Interviewer: The target is an XRE family transcriptional regulator from Bacteroidota.

Its sequence, possibly just one domain, is: MLMLNKMDFAERLKELRKRKGISQSELAELIEVHFTQVSRYERGETKPNAEAMTKLAKALDTTVDYLMNGTADDVVQDAGLEKELISRFKEVQSLDTEDKKTVLSLMDAYIAKTKIQTLLHAK

The starting antibody Fv is: VH: QVQLVQSGSEVKKPGASVKVSCKASGYSFIDSRISWVRQAPGQGLEWMGWIYVKFGFTKYGNNLQGRVTVTTDTSTATAYMEVRSLTSDDTAVYYCARGRLGVIGSVMAVWGQGTLVTVSS VL: DVVMTQSPLSLPVTLGQPASISCRSSQSLVDDDGDTGLNWFQQRPGQSPRRLIYKASNRDSGVPDRFSGSGSGTTFTLKISRVEAEDVGIYYCMQNIQLPYTFGQGTKVEIK

Modelled complex:
Amino acid sequence: MLMLNKMDFAERLKELRKRKGISQSELAELIEVHFTQVSRYERGETKPNAEAMTKLAKALDTTVDYLMNGTADDVVQDAGLEKELISRFKEVQSLDTEDKKTVLSLMDAYIAKTKIQTLLHAK
Amino acid sequence: QVQLVQSGSEVKKPGASVKVSCKASGYSFIDSRISWVRQAPGQGLEWMGWIYVKFGFTKYGNNLQGRVTVTTDTSTATAYMEVRSLTSDDTAVYYCARGRLGVIGSVMAVWGQGTLVTVSS
Amino acid sequence: DVVMTQSPLSLPVTLGQPASISCRSSQSLVDDDGDTGLNWFQQRPGQSPRRLIYKASNRDSGVPDRFSGSGSGTTFTLKISRVEAEDVGIYYCMQNIQLPYTFGQGTKVEIK
Repeated sequence: MLMLNKMDFAERLKELRKRKGISQSELAELIEVHFTQVSRYERGETKPNAEAMTKLAKALDTTVDYLMNGTADDVVQDAGLEKELISRFKEVQSLDTEDKKTVLSLMDAYIAKTKIQTLLHAK
Repeated sequence: QVQLVQSGSEVKKPGASVKVSCKASGYSFIDSRISWVRQAPGQGLEWMGWIYVKFGFTKYGNNLQGRVTVTTDTSTATAYMEVRSLTSDDTAVYYCARGRLGVIGSVMAVWGQGTLVTVSS
Repeated sequence: DVVMTQSPLSLPVTLGQPASISCRSSQSLVDDDGDTGLNWFQQRPGQSPRRLIYKASNRDSGVPDRFSGSGSGTTFTLKISRVEAEDVGIYYCMQNIQLPYTFGQGTKVEIK
């Protein structure tokens, strides 16, 4: 999937909403619009303004950058070495809350360790 | 097991306010959407509003004329609903009901036992 | 506001016989994914409401399989295949496709 991910904004929005398991109605409530406006966003008929984008990102636990650009998915096609990492992130996102939190903590700890080691060995 | 336990019944005079509590247990309170529904004696159910606990976002029913405020206290896992400027038409049993964001079909899946508020002179 | 209309408002039934309650909405309750924002609640005498059915046809956990929901668009039905004494009460449909959420008037089921 990730190697063929050319989703536009409308498709990314719909996919994220469905992954969160919420209806168009529920998303509309979170971003203070009528559910038909969410329907229009997901059909590509209208693009959200900056305020609506911010509310969407917050409601879907994502970033405005991902919604607008899909940068993680687009980068996979151009950076073959990074493809496996993106796949692992997708798997982590599907874990339950406790398991996901554990994995993210381990990633944070290792990245911090690496940064300290880089600083200690800087030439 | 999820439970919603509401505060006890109240008798109020017209013009007063009432604040009903709804304590949740069994699951993370922060992921809750708490709805409030009332039922006048011998009448049907009327949705009053809801709060999304994580973001503090609220919405209210059209017929409440700004008299209702819904709040939460996450440290005690308790939602509150206040009705101001009570009239005899506000005599009802008030219910809280819980849904959970990210759980399909969870809207008003769990209900409190109800709180009778009687408004009389 | 979406108006929810139930019929009948009063439904006397015989133990062991089927019962059927109708609910009609003033506009479609179906979104682009085919999800239907229609719920059924049971309120037994002296008790708080209990949800029976969500998304028009999905039974909640612990709800007996004699209850079933069906319908689409604007017309919905709750069926009880064989009425038991514990099924006495008032049944409500509710839409949650858009705010404000609205309930039908209720259908009172009694054993005759």

Designer: All the structures and outcomes here are computed predictions about the binding interface, not measurements.

Interviewer: Numbering each chain sequentially, take light-chain I97L in CDR-L3. Ile97 rests against the target's Phe35, and its backbone hydrogen-bonds to the target's Ser25. What happens?

Designer: The design ranks higher and becomes the incumbent. Leu97 keeps both contacts, so they don't explain the gain. Leucine branches farther from the backbone, which may give a more comfortable fit against the ring.

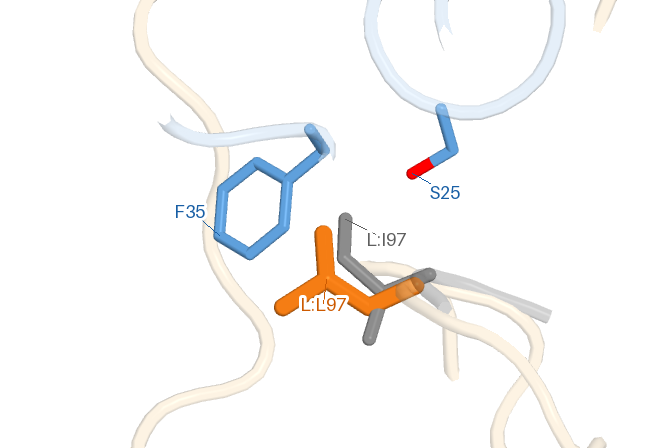
Light-chain I97L with the target's Ser25 and Phe35, showing the old side chain in gray, the new in orange and target residues in blue. The close-ups each come from a single predicted structure, whose polar contacts are dashed; some don't hold up in repeat predictions, and the text doesn't count them.

Interviewer: Next door, light-chain Gln98 lies against the target's His34 and hydrogen-bonds to it. How does Q98L do?

Designer: It ranks lower, so glutamine stays. Leu98 touches His34 and also Phe35, but cannot make the hydrogen bond. The extra hydrophobic contact apparently doesn't repay that loss.

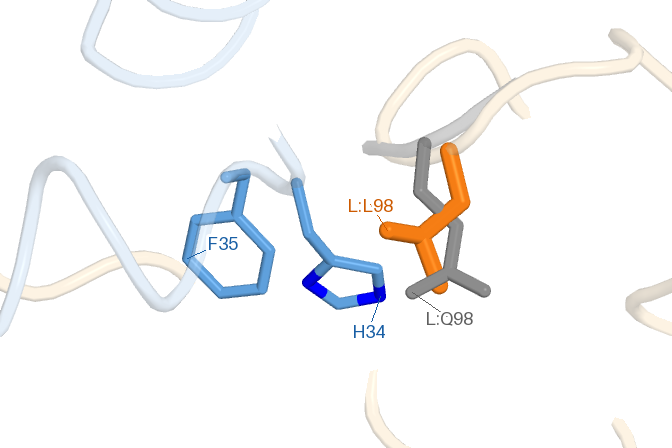
Light-chain Q98L with the target's His34 and Phe35.

Interviewer: In CDR-H3, heavy-chain Ile104 sits against Gly21 and Ile22 in a target loop. What about I104P?

Designer: It ranks about level with the incumbent, which stands. Pro104 touches only Gly21, suggesting that the Ile22 contact adds little, or that a stiffer loop offsets its loss.

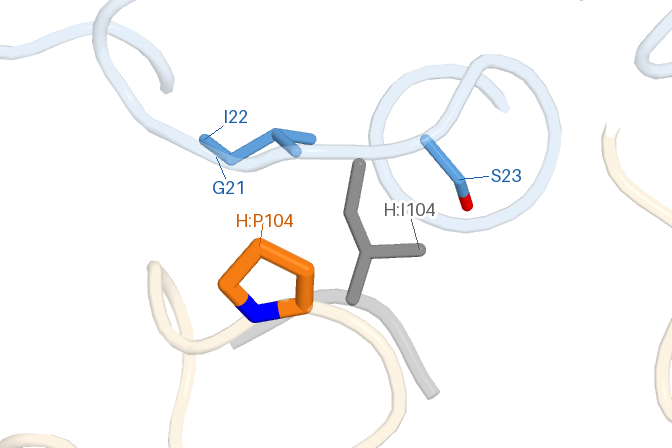
Heavy-chain I104P with the target's Gly21, Ile22 and Ser23.

Interviewer: Light-chain Asp31, in CDR-L1, only grazes the target's Gln24. Suppose it takes the change D31Y?

Designer: That design ranks far lower and is dropped. It has no reliable pose, so I can't read new contacts. A bulky ring may crowd the site, or aspartate may help shape the loop carrying light-chain Asp32 and Asp33, which both form salt bridges with the target.

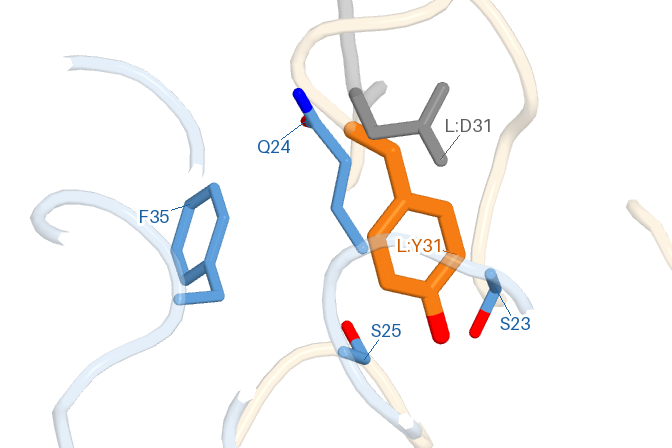
Light-chain D31Y laid onto the earlier design's pose, with the target's Ser23, Gln24, Ser25 and Phe35.

Interviewer: Heavy-chain Phe55, in CDR-H2, lies across the target's Leu30, Lys58 and Ala59. Where does F55I rank?

Designer: Far lower, with no dependable placement on the target, so phenylalanine remains. Isoleucine is hydrophobic too, but it probably can't cover this patch as a broad, flat ring does.

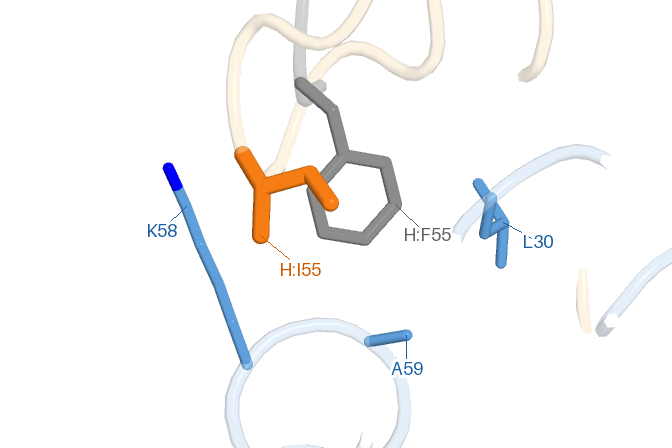
Heavy-chain F55I with the target's Leu30, Lys58 and Ala59.

Interviewer: Back in CDR-L3, light-chain Leu99 leans on the target's Glu29. What does L99Y do?

Designer: It ranks far below the incumbent, and the complex becomes uncertain. Heavy-chain Trp50 and light-chain Tyr101 already press on Glu29, so there may be no room for another ring. Leucine is kept.

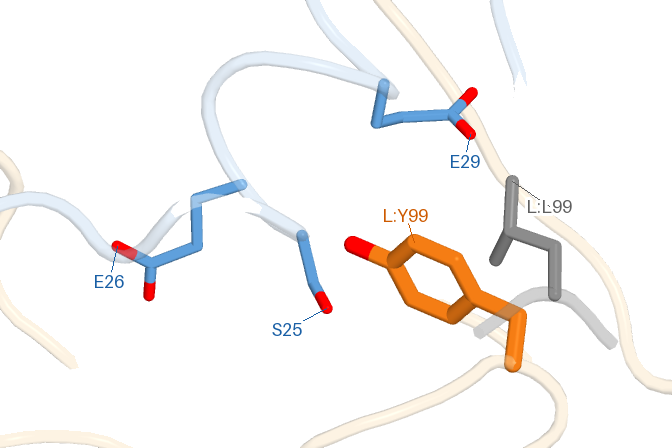
Light-chain L99Y with the target's Ser25, Glu26 and Glu29.

Interviewer: That light-chain Tyr101 also hydrogen-bonds to the target's Glu29. And if the change is Y101E?

Designer: The design ranks far lower, without a trustworthy pose, and is set aside. Glutamate gives up the ring and the hydroxyl donor, and would bring one negative charge toward another. Any of these could contribute.

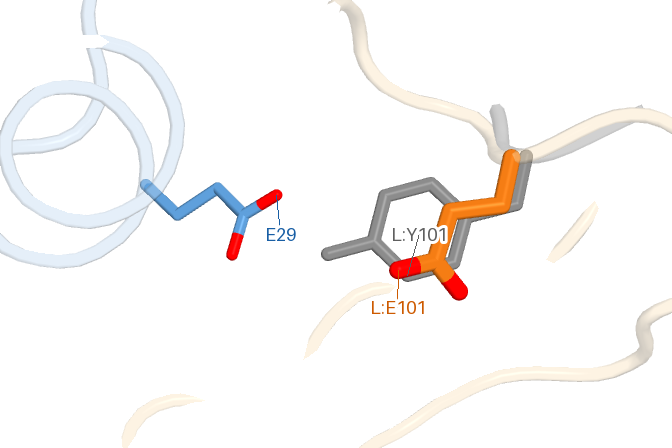
Light-chain Y101E laid onto the earlier design's pose, with the target's Glu29.

Interviewer: In CDR-H1, heavy-chain Arg33 forms salt bridges with the target's Glu26 and Glu29. How does R33Q compare?

Designer: It ranks far higher and takes over as the incumbent. Gln33 loses both bridges and only brushes Glu29. Elsewhere, heavy-chain Lys59 gains a salt bridge to the target's Glu32, and heavy-chain Ile104 reaches the target's Ser23. Perhaps the long arginine is costly to fit and strip of water, and a smaller, neutral residue lets the surfaces settle together. The contacts alone don't establish that.

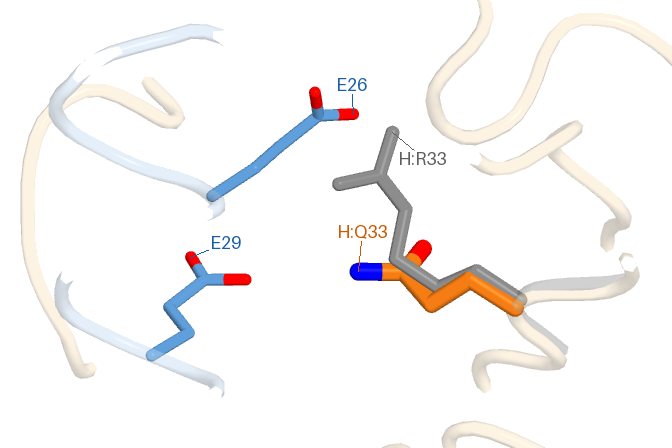
Heavy-chain R33Q with the target's Glu26 and Glu29.

Interviewer: Light-chain Leu97 still touches the target's Phe35 and bonds to Ser25 through its backbone. What comes of reverting it with L97I?

Designer: The reversion ranks lower, so leucine stays. Ile97 makes the same contacts, which again leaves shape as the likely explanation. The preference holds with either arginine or glutamine at heavy-chain position 33.

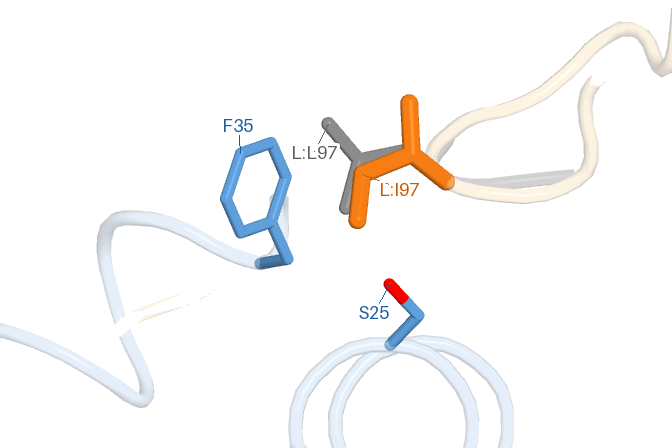
Light-chain L97I with the target's Ser25 and Phe35.

Interviewer: In this incumbent, light-chain Asp33 of CDR-L1 has a salt bridge to the target's Arg17. What about D33G?

Designer: It ranks far lower and isn't kept. No pose is convincing. Glycine removes the negative charge facing a basic stretch of target helix, and that is the likeliest cause, though it may also loosen the loop.

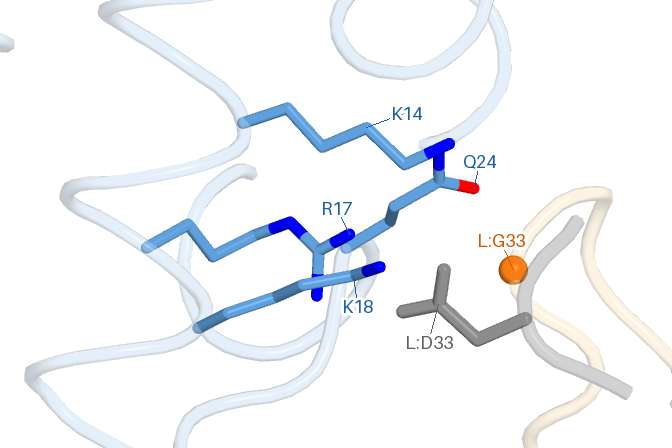
Light-chain D33G with the target's Lys14, Arg17, Lys18 and Gln24.

Interviewer: Heavy-chain Phe57, in CDR-H2, rests on the target's Leu30. How does F57R fare?

Designer: This design ranks higher and is the new incumbent. Arg57 hydrogen-bonds to the backbone of Leu30, lies along the target's Glu32 and forms a salt bridge with it. A long, positive donor seems to suit this spot, where a helix gives way to an acidic loop.

Some contacts disappear: heavy-chain Lys59 loses its bridge to Glu32, heavy-chain Ile104 leaves the target's Ser23, and light-chain Asn96 loses its backbone bond to the target's Ser25.

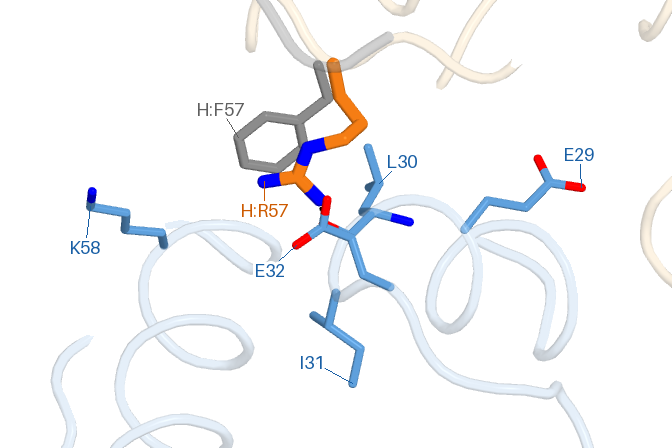
Heavy-chain F57R with the target's Glu29, Leu30, Ile31, Glu32 and Lys58.

Interviewer: With Arg57 nearby, heavy-chain Phe55 still covers the target's Leu30, Lys58 and Ala59. What is the result of F55V?

Designer: It ranks lower, leaving the incumbent in place. Val55 touches Leu30 and Lys58 but misses Ala59, so it is probably too small to span the patch. Its drop is milder than isoleucine's, but the two start from different incumbents.

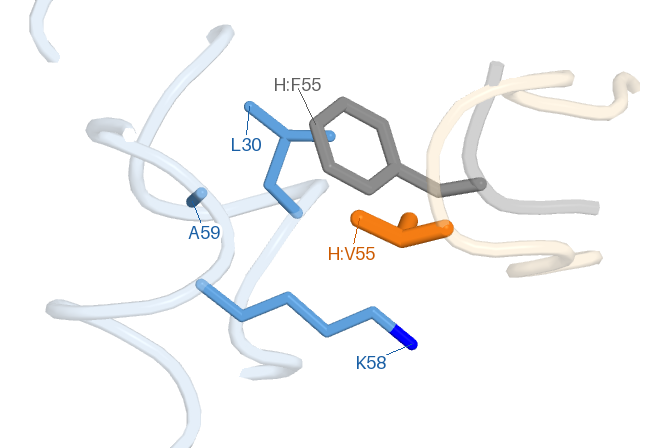
Heavy-chain F55V with the target's Leu30, Lys58 and Ala59.

Interviewer: Heavy-chain Ile104 contacts the target's Gly21 and Ile22 here. What does I104P do in this setting?

Designer: The ranking is essentially unchanged, and isoleucine stays. Pro104 keeps just Gly21, and light-chain Asp33 loses the salt bridge it has with the target's Lys14 in this incumbent. Neither lost contact seems decisive.

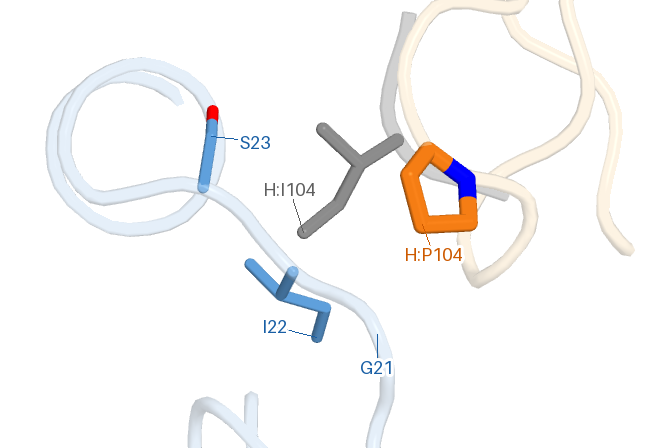
Heavy-chain I104P with the target's Gly21, Ile22 and Ser23.

Interviewer: Heavy-chain Arg100, also in CDR-H3, has no consistent contact with the target. And R100Q?

Designer: It ranks about the same and isn't adopted. Gln100 makes no lasting contact either, so the charge here appears to matter little to the interface.

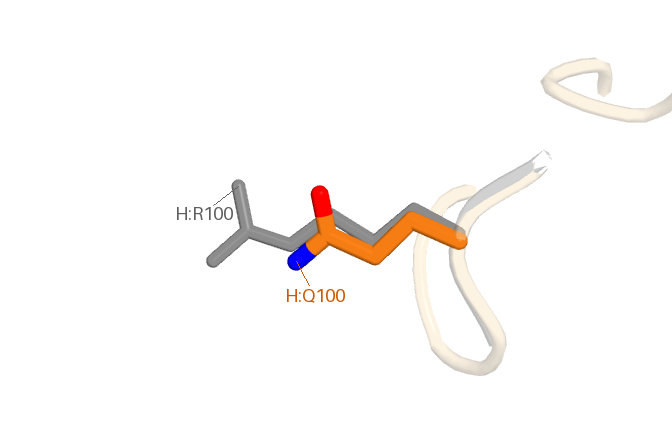
Heavy-chain R100Q, with no target residue near enough to draw.

Interviewer: Light-chain Asp33 now bridges to both Lys14 and Arg17 of the target. How about D33I?

Designer: That ranks far lower, with no credible pose, so aspartate remains. Glycine is tiny and flexible, isoleucine bulky and stiff, yet both fare badly. This points to the missing negative charge as the shared cause.

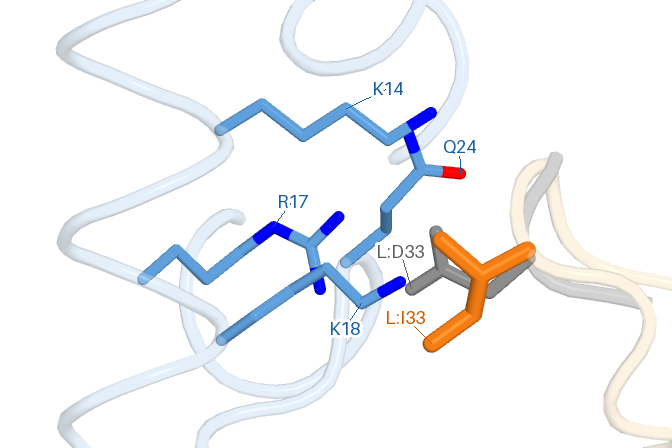
Light-chain D33I laid onto the earlier design's pose, with the target's Lys14, Arg17, Lys18 and Gln24.

Interviewer: Consider F55L at heavy-chain Phe55, the ring on the target's Leu30, Lys58 and Ala59. Where does that land?

Designer: It ranks below the incumbent and is discarded. Leu55 reaches Leu30 and Ala59 but not Lys58. Valine and leucine each miss a different part of the patch, which supports the idea that the ring's breadth matters.

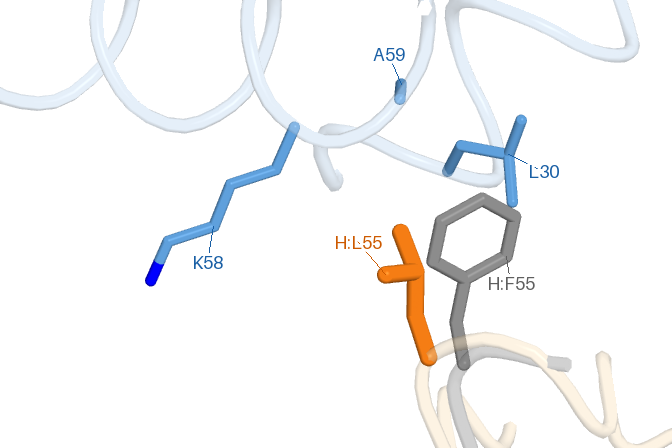
Heavy-chain F55L with the target's Leu30, Lys58 and Ala59.

Interviewer: Which design is best overall?

Designer: The one carrying light-chain I97L, heavy-chain R33Q and heavy-chain F57R. It ranks far higher than the start, and its interface is predicted with confidence.

Its sequence is: VH: QVQLVQSGSEVKKPGASVKVSCKASGYSFIDSQISWVRQAPGQGLEWMGWIYVKFGRTKYGNNLQGRVTVTTDTSTATAYMEVRSLTSDDTAVYYCARGRLGVIGSVMAVWGQGTLVTVSS VL: DVVMTQSPLSLPVTLGQPASISCRSSQSLVDDDGDTGLNWFQQRPGQSPRRLIYKASNRDSGVPDRFSGSGSGTTFTLKISRVEAEDVGIYYCMQNLQLPYTFGQGTKVEIK

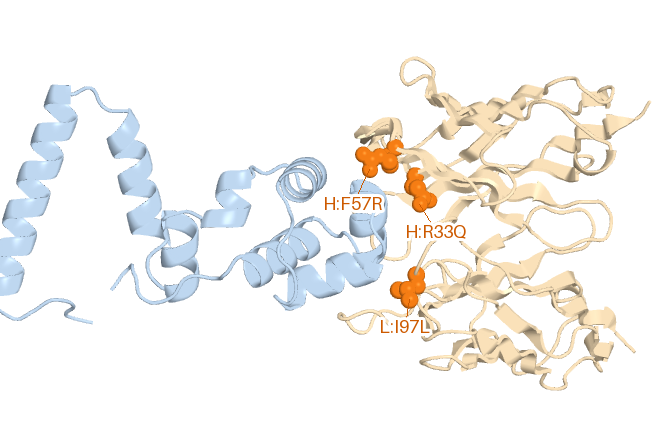
The whole final complex, with the target in pale blue, the binder in pale orange and the side chains that differ from the start as orange spheres.

Interviewer: So what does this target want from a binder?

Designer: The predictions favor matching charges at several sites. Light-chain Asp33 faces the target's Lys14 and Arg17, and heavy-chain Arg57 meets its Glu32 and the Leu30 backbone. Light-chain Asp32 engages the target's Gln24, Ser39 and Arg43, and heavy-chain Lys54 pairs with its Asp61, though neither position is varied here.

For packing, they favor phenylalanine at heavy-chain 55, across the target's Leu30, Lys58 and Ala59, and leucine at light-chain 97, against its Phe35. Light-chain 98 prefers glutamine, which can hydrogen-bond to the target's His34. Around the target's Glu29, the preferred side chains are neutral: tyrosine at light-chain 101, leucine at light-chain 99 and glutamine at heavy-chain 33, even though arginine there offers salt bridges. Heavy-chain 100 and 104 tolerate the changes tried.

The predictions argue against removing the charge at light-chain 33, putting glutamate at light-chain 101, placing tyrosine at light-chain 31 or 99, and trading the ring at heavy-chain 55 for a smaller aliphatic side chain.